# Side-chain recognition between a nanobody and a Fulvimarina DUF2218 protein

The target is a DUF2218 domain-containing protein from Fulvimarina.

Target sequence: MPASSTTFQTENATRYKQAMAKHFGHKIPVEETESAAVLGFEIGSGTIAITGDGLALTASSASADDLATIEDVLERHLERFAFREEFPKLHWQRAEAGEEG

Starting nanobody, numbered sequentially along the chain: QVQLVESGGGSAQPGGSLRLSCAVSGSTSGISIMGWFRQAPGKQRELVARILRGSGATNYADSVKGRFTISRDNGWNTVYLQSNSLKPEDSAVYYCNVIVFDEETYKVYKYWGQGTQVTVSS

Modelled complex:
């Protein structure tokens, strides 16, 4: 299954992960753990994971267009929550070993 | 919730150029992908070019690579197709297409324009 990922460096990773999970949880299924949230979109999935220096975001979907839509949705919502800090344009990279690993 | 109006179609000589425009109105904040498709008589509708909002990446049909360029304004209210080195084989109805993530329903919607004719004389 097509997948992509990106990172965002921040000291506020936990706060943003929790805000994203709460926001989307009003409308779609969300599975949250201590270190990650998995968002169940109709068109695929998104993951927000806490790392040592920020967040790792992933998107996966059966189609390239739906994958790109999930990337956009994740990035724009994170930007909205990160309104108090500089938010760079994220660089999403397709995973060559997508669903295999 | 989104309306698309194409313009810029018309007639050209072989080797000429046309610039197609698609004005997008309504709830444009959710747009994720914009693109152009075309359909010649007796043929299926085919992708010409698309541009992704997130990455900015573009894709082109092999038949137009190096000749056509997709672009958009900074607000994503207009998408353009600069069509250079036109050939009679490029004659078709060109359709604007957008893909939108709706913030109210969290669903994805796909919108099409009514099309604009491009005719390249032989």
């Amino acid at each position: 299954m097509p997948a992509s990922s990106t990172t965002f460096q921040t000291e506020n990773a936990t706060r943003y992960k929790q805000a994203m999970a709460k926001h989307f949880g009003h409308k779609i299924p969300v599975e949250e753990t201590e270190s990650a949230a998995v968002l169940g979109f109709e068109i695929g999935s998104g993951t927000i994971a806490i790392t040592g220096d920020g967040l790792a975001l992933t998107a996966s979907s059966a189609s390239a267009d739906d994958l790109a839509t999930i990337e956009d949705v994740l990035e724009r919502h994170l930007e909205r929550f990160a309104f108090r800090e500089e938010f760079p344009k994220l660089h999403w990279q397709r995973a060559e070993a997508g669903e295999e690993g | 919730q989104v309306q698309l109006v194409e313009s810029g179609g018309g007639s050209a000589q072989p080797g000429g150029s046309l610039r197609l425009s698609c004005a997008v109105s309504g709830s444009t904040s959710g747009i994720s992908i914009m693109g152009w498709f075309r359909q010649a008589p007796g043929k299926q509708r085919e992708l010409v070019a698309r541009i992704l909002r997130g990455s900015g990446a573009t894709n082109y049909a092999d038949s137009v690579k190096g000749r056509f360029t997709i672009s958009r304004d900074n607000g994503w209210n207009t998408v353009y197709l600069q069509s250079n080195s036109l050939k009679p084989e490029d004659s078709a109805v060109y359709y604007c297409n957008v893909i939108v993530f709706d913030e109210e329903t969290y669903k994805v919607y796909k919108y099409w324009g009514q099309g604009t004719q491009v005719t390249v004389s032989s």

None of these binders has been made or tested; all structures and binding effects are computed predictions.

## 1. Isoleucine in place of Leu52

Leu52, in the binder's CDR2 loop, rests against Ala68 on a target helix. With isoleucine here, predicted binding gets better. Ile52 keeps that contact and also reaches the target's Asp72, probably because branching nearer the backbone suits the helix surface. This variant becomes the baseline.

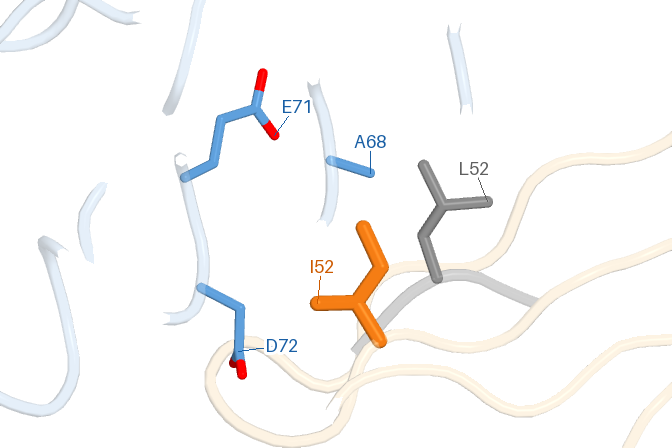
Isoleucine (orange) in place of Leu52 (gray), with target residues Ala68, Glu71 and Asp72 (blue). Dashes in these pictures mark polar contacts in a single prediction; the text counts only contacts that most of the models share.

## 2. Alanine in place of Gly54

The backbone of Gly54 in CDR2 hydrogen-bonds to the target's Asp72. The predicted change in binding for alanine is essentially none. The bond survives, and Ala54 adds contacts with target Asp72, Glu75 and Arg76, but a methyl group may gain little among charged side chains. Glycine stays.

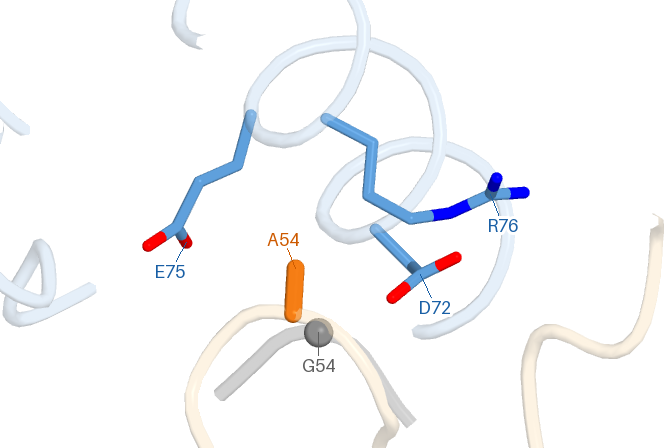
Alanine in place of Gly54, with target Asp72, Glu75 and Arg76.

## 3. Tyrosine in place of Ser55

Ser55 in CDR2 only grazes the target's Asp72, Glu75 and Lys89. On balance, tyrosine is a predicted setback. It lies against target Lys89, and the binder's Arg50 is no longer near the like charge of target Arg94. Neither change explains the loss, and the swap is dropped.

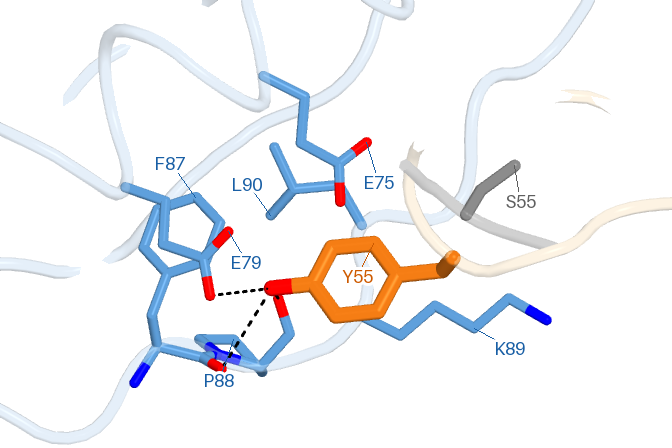
Tyrosine in place of Ser55, with target Glu75, Glu79 and Phe87 through Leu90.

## 4. Methionine in place of Tyr106

Tyr106 in CDR3 lies against the target's His23, Phe24, Lys27 and Ile28, and hydrogen-bonds to His23. Set against the baseline, the methionine variant is predicted to outperform it.

Met106 covers the same residues without the hydrogen bond. The binder's Glu103 now bonds to target His23, and its Phe101 reaches target Phe24. Meanwhile, binder Ile99 leaves target Asp65, and binder Glu104 loses a backbone hydrogen bond to target Lys27. A flexible, nonpolar side chain may let the loop settle more comfortably on this patch. The swap is carried forward.

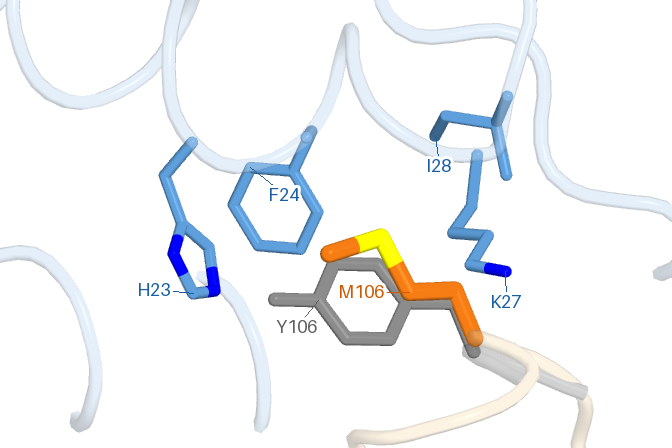
Methionine in place of Tyr106, with target His23, Phe24, Lys27 and Ile28.

## 5. Glutamate in place of Arg50

Arg50 in CDR2 forms a salt bridge with the target's Asp65, while sitting near its positively charged Arg94. When this charge is reversed, modelled binding gets worse. Glu50 puts a negative charge beside that aspartate, and trading attraction for repulsion probably outweighs any relief near the target arginine. Arg50 stays.

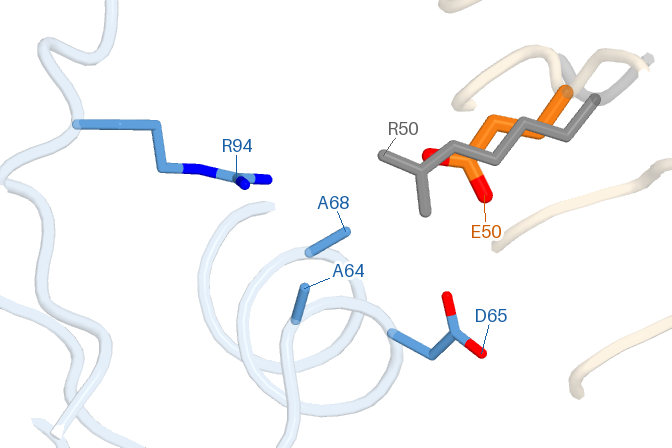
Glutamate in place of Arg50, with target Ala64, Asp65, Ala68 and Arg94.

## 6. Tyrosine in place of Val108

Val108 in CDR3 nestles against the target's Ile43 and Thr69. The computed change in binding for tyrosine is a large decrease. This variant cannot be placed reliably on the target, so its contacts are unknown. The ring may simply be too large for the space, and valine is retained.

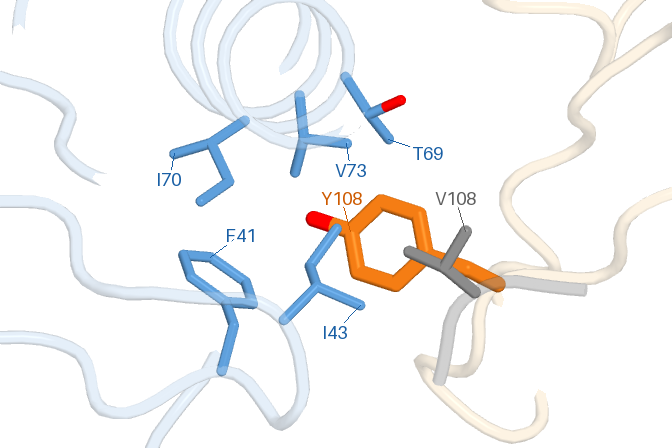
Tyrosine in place of Val108, with target Phe41, Ile43, Thr69, Ile70 and Val73.

## 7. Leucine in place of Phe101

Phe101 in CDR3 sits among the target's Phe24, Phe41, Val73 and His77. Overall, leucine is a major predicted setback. Leu101 touches only the valine, and the binder's Ile31 and Arg53 lose contact with target Arg76. A new backbone hydrogen bond between binder Glu103 and target Lys27 does not compensate. Leucine apparently lacks the reach and flat face needed to meet the aromatic residues, so the baseline stands.

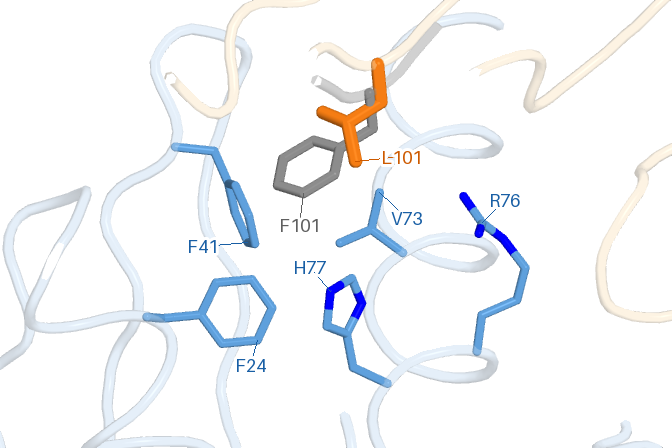
Leucine in place of Phe101, with target Phe24, Phe41, Val73, Arg76 and His77.

## 8. Serine in place of Ile99

Ile99 in CDR3 leans on the target's Thr69. Compared with the baseline, the serine variant is predicted to underperform. Ser99 scarcely reaches the threonine, which suggests that a short, polar side chain leaves useful space unfilled. Isoleucine is kept.

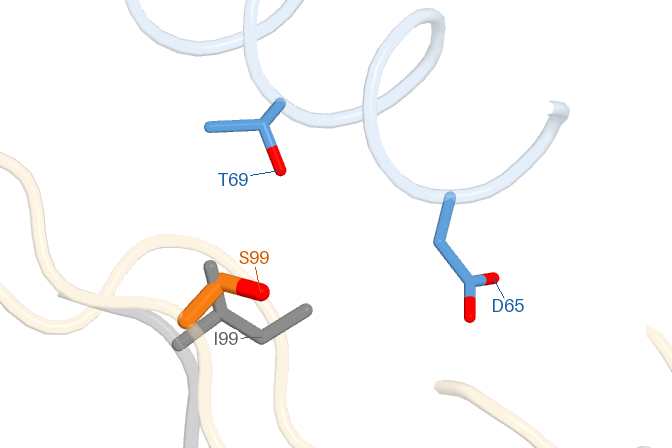
Serine in place of Ile99, with target Asp65 and Thr69.

## 9. Leucine in place of Ile52

In the current baseline, the binder's Ile52 contacts target Asp72. With the original leucine restored, predicted binding gets worse. Leu52 touches target Ala68 instead. Target Arg76 gains a hydrogen bond to binder Ser32 but loses its bond to the Ile31 backbone and its packing against Arg53. Isoleucine's shape seems to seat the neighbouring loops better, and it stays.

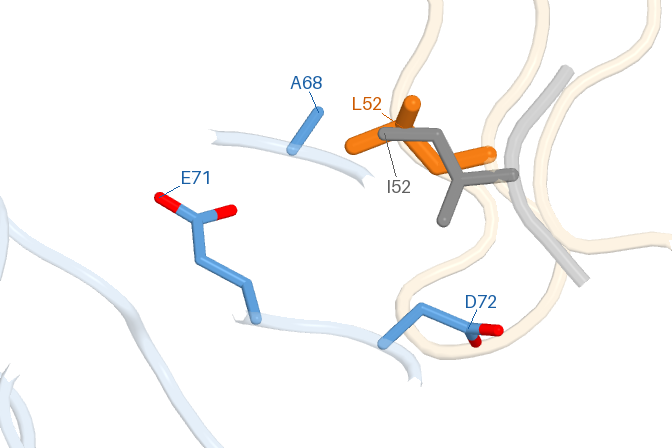
Leucine in place of Ile52, with target Ala68, Glu71 and Asp72.

## 10. Valine in place of Ile33

Ile33 in CDR1 touches the target's Ala68. The predicted change in binding for valine is a large increase. Although smaller by one carbon, Val33 meets both Ala68 and Thr69 of the target. Binder Ser32 also settles against target Asp72, and binder Arg50 against target Ala64 and Asp65. Trimming the side chain probably lets this whole face approach the helix more closely. This variant becomes the baseline.

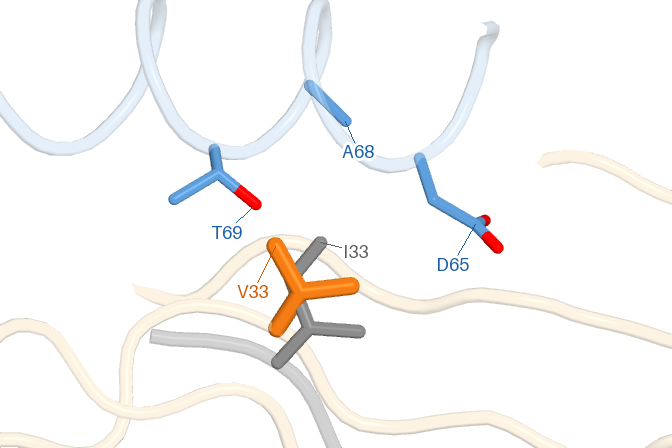
Valine in place of Ile33, with target Asp65, Ala68 and Thr69.

## 11. Leucine in place of Ile52, alongside Val33

With Val33 present, the binder's Ile52 spans target Ala68 and Asp72. In sum, leucine is a severe predicted setback. Leu52 keeps only the aspartate contact. Binder Arg53 gains a backbone hydrogen bond to that aspartate, but Ile31 loses its bond to target Arg76 and Arg50 leaves target Ala64. The closer-fitting interface may be less forgiving of altered branching, and Ile52 remains.

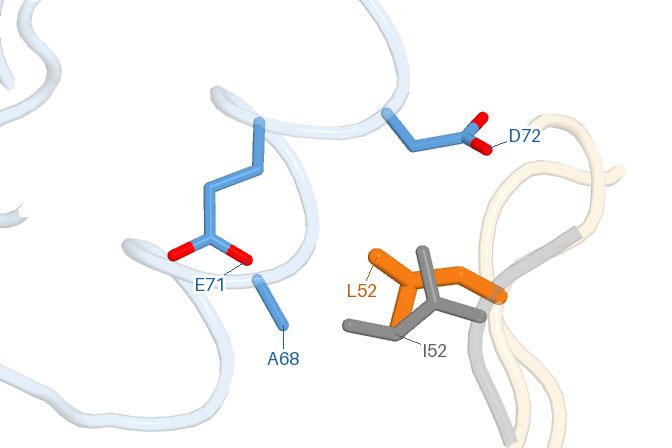
Leucine in place of Ile52, with target Ala68, Glu71 and Asp72.

## 12. Aspartate in place of Ser55

The binder's Ser55 now lightly brushes target Glu75, Lys89 and Leu90. Against the baseline, the aspartate variant is predicted to fall far short. Asp55 touches the lysine without forming a salt bridge. Binder Ser32 takes over from Val33 against target Thr69, and the Ile31 backbone loses its bond to target Arg76. Repulsion from target Glu75 may contribute, though the tyrosine result suggests that added bulk is also unwelcome. Serine stays.

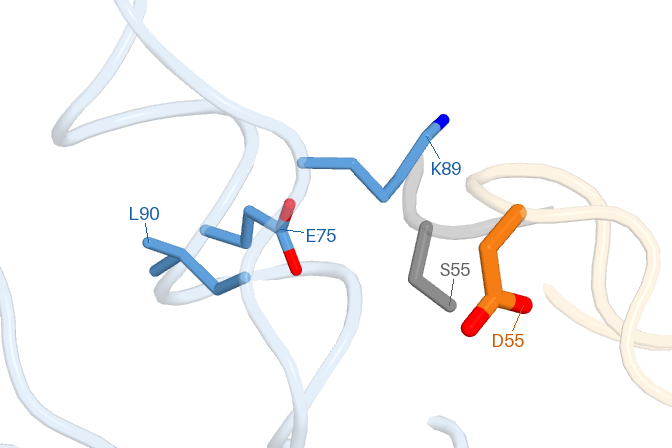
Aspartate in place of Ser55, with target Glu75, Lys89 and Leu90.

## 13. Leucine in place of Phe101, alongside Val33

The binder's Phe101 still contacts target Phe24, Phe41, Val73 and His77. When leucine is tried in this setting, modelled binding gets much worse. Again only the valine contact survives, and binder Ile31 loses its bond to target Arg76. The improved fit in CDR1 apparently cannot replace aromatic packing in CDR3, so phenylalanine is retained.

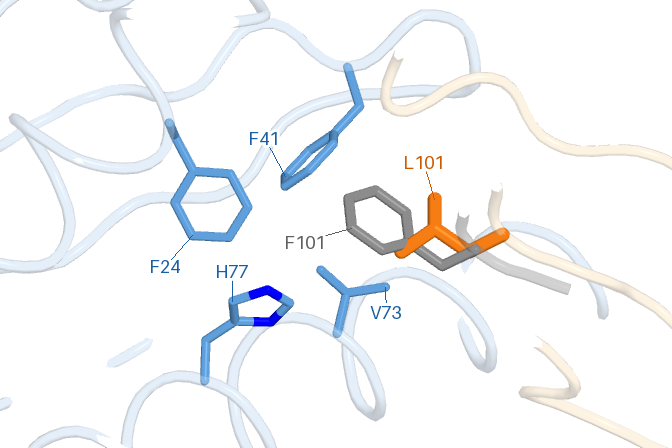
Leucine in place of Phe101, with target Phe24, Phe41, Val73 and His77.

## 14. Phenylalanine in place of Ile99

The binder's Ile99 now rests on target Asp65 and Thr69. The computed change in binding for phenylalanine is a decrease. Phe99 keeps the aspartate contact but misses the threonine, and binder Arg50 leaves target Ala64. Together with the serine result, this suggests a need for a medium-sized side chain that fits against Thr69 of the target. The baseline is unchanged.

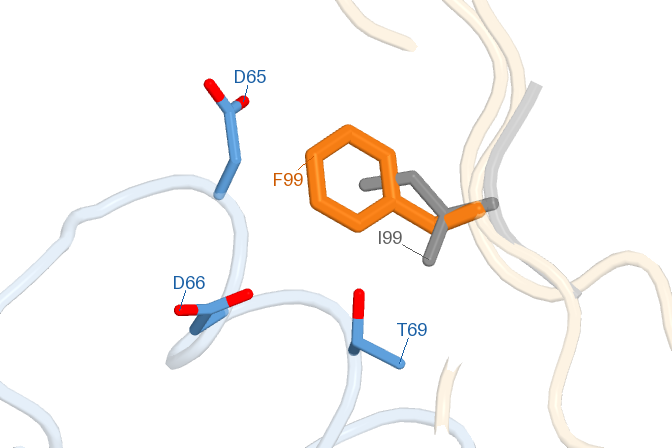
Phenylalanine in place of Ile99, with target Asp65, Asp66 and Thr69.

## 15. Arginine in place of Gly54

The binder's Gly54 still makes its backbone hydrogen bond to target Asp72. All told, arginine is a large predicted setback. Arg54 forms a salt bridge with target Glu79, but the backbone bond disappears, and binder Ile31 and Arg53 disengage from target Arg76. Since alanine is tolerated, the likely problem is that a long, charged side chain displaces the loop. Glycine is kept.

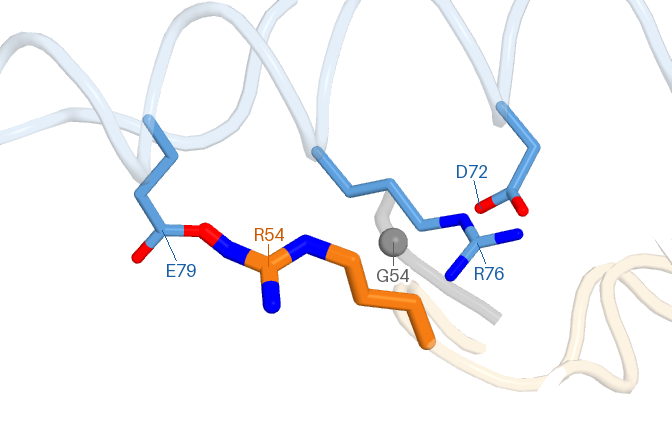
Arginine in place of Gly54, with target Asp72, Arg76 and Glu79.

## 16. Phenylalanine in place of Val33

The binder's Val33 sits against target Ala68 and Thr69. The phenylalanine variant is predicted to underperform the baseline by a wide margin. Phe33 touches the same residues, but its neighbours suffer: binder Ile31, Arg50 and Ile52 lose contacts with target Arg76, Ala64 and Ala68, respectively. The ring probably props the surfaces apart, consistent with valine's advantage over isoleucine. Valine stays.

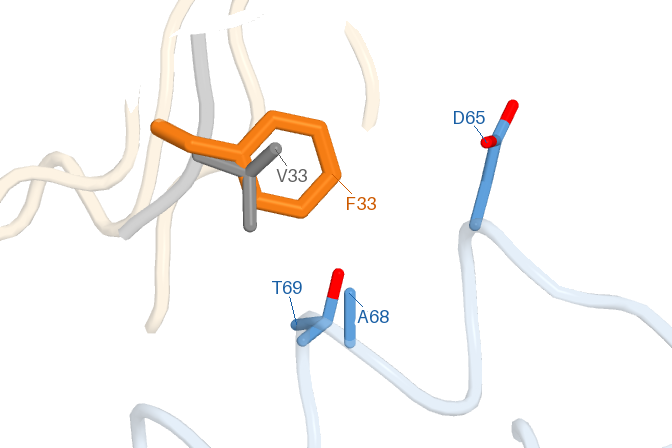
Phenylalanine in place of Val33, with target Asp65, Ala68 and Thr69.

## The resulting design and the target's preferences

The best design carries valine in place of Ile33, isoleucine in place of Leu52 and methionine in place of Tyr106. It is predicted to bind far better than the starting nanobody, and its interface is modelled with confidence.

Final sequence: QVQLVESGGGSAQPGGSLRLSCAVSGSTSGISVMGWFRQAPGKQRELVARIIRGSGATNYADSVKGRFTISRDNGWNTVYLQSNSLKPEDSAVYYCNVIVFDEETMKVYKYWGQGTQVTVSS

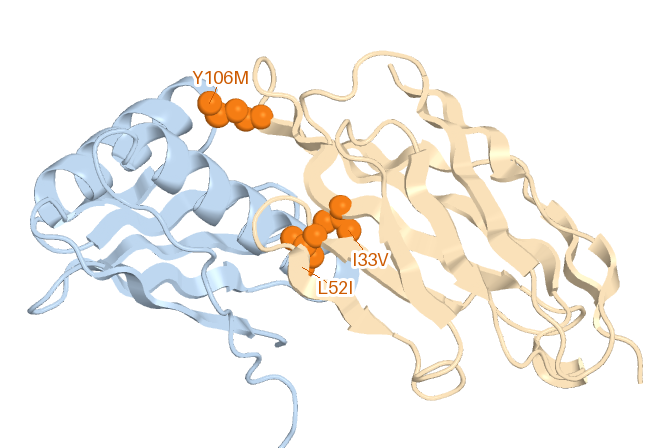
The final complex, with the target pale blue, the binder pale orange and the side chains that differ from the start as orange spheres.

Along the target's helical surface from Ala64 to Arg76, the predictions favor a close fit by compact, branched binder residues: valine at 33 and isoleucine at 52 and 99. They also favor arginine at 50 opposite target Asp65, and small residues at 54 and 55. On the adjoining nonpolar surface, they favor an aromatic ring at binder position 101, flexible methionine at 106 and compact valine at 108.

Polar contacts from positions that are never varied complete the modelled interface. Binder Ser32 pairs with target Asp72, binder Glu103 with target His23, His77 and Arg80, and binder Lys110 with target Asp66. The backbone bond between binder Ile31 and target Arg76 disappears in many of the poorer variants and may be a sign of good seating.

In the binder, the predictions argue against bulky rings at 33, 55, 99 and 108, acidic residues at 50 and 55, arginine at 54, serine at 99, and leucine at 52 or 101. Above all, they favor side chains that fill their own space while leaving their neighbours in contact with the target.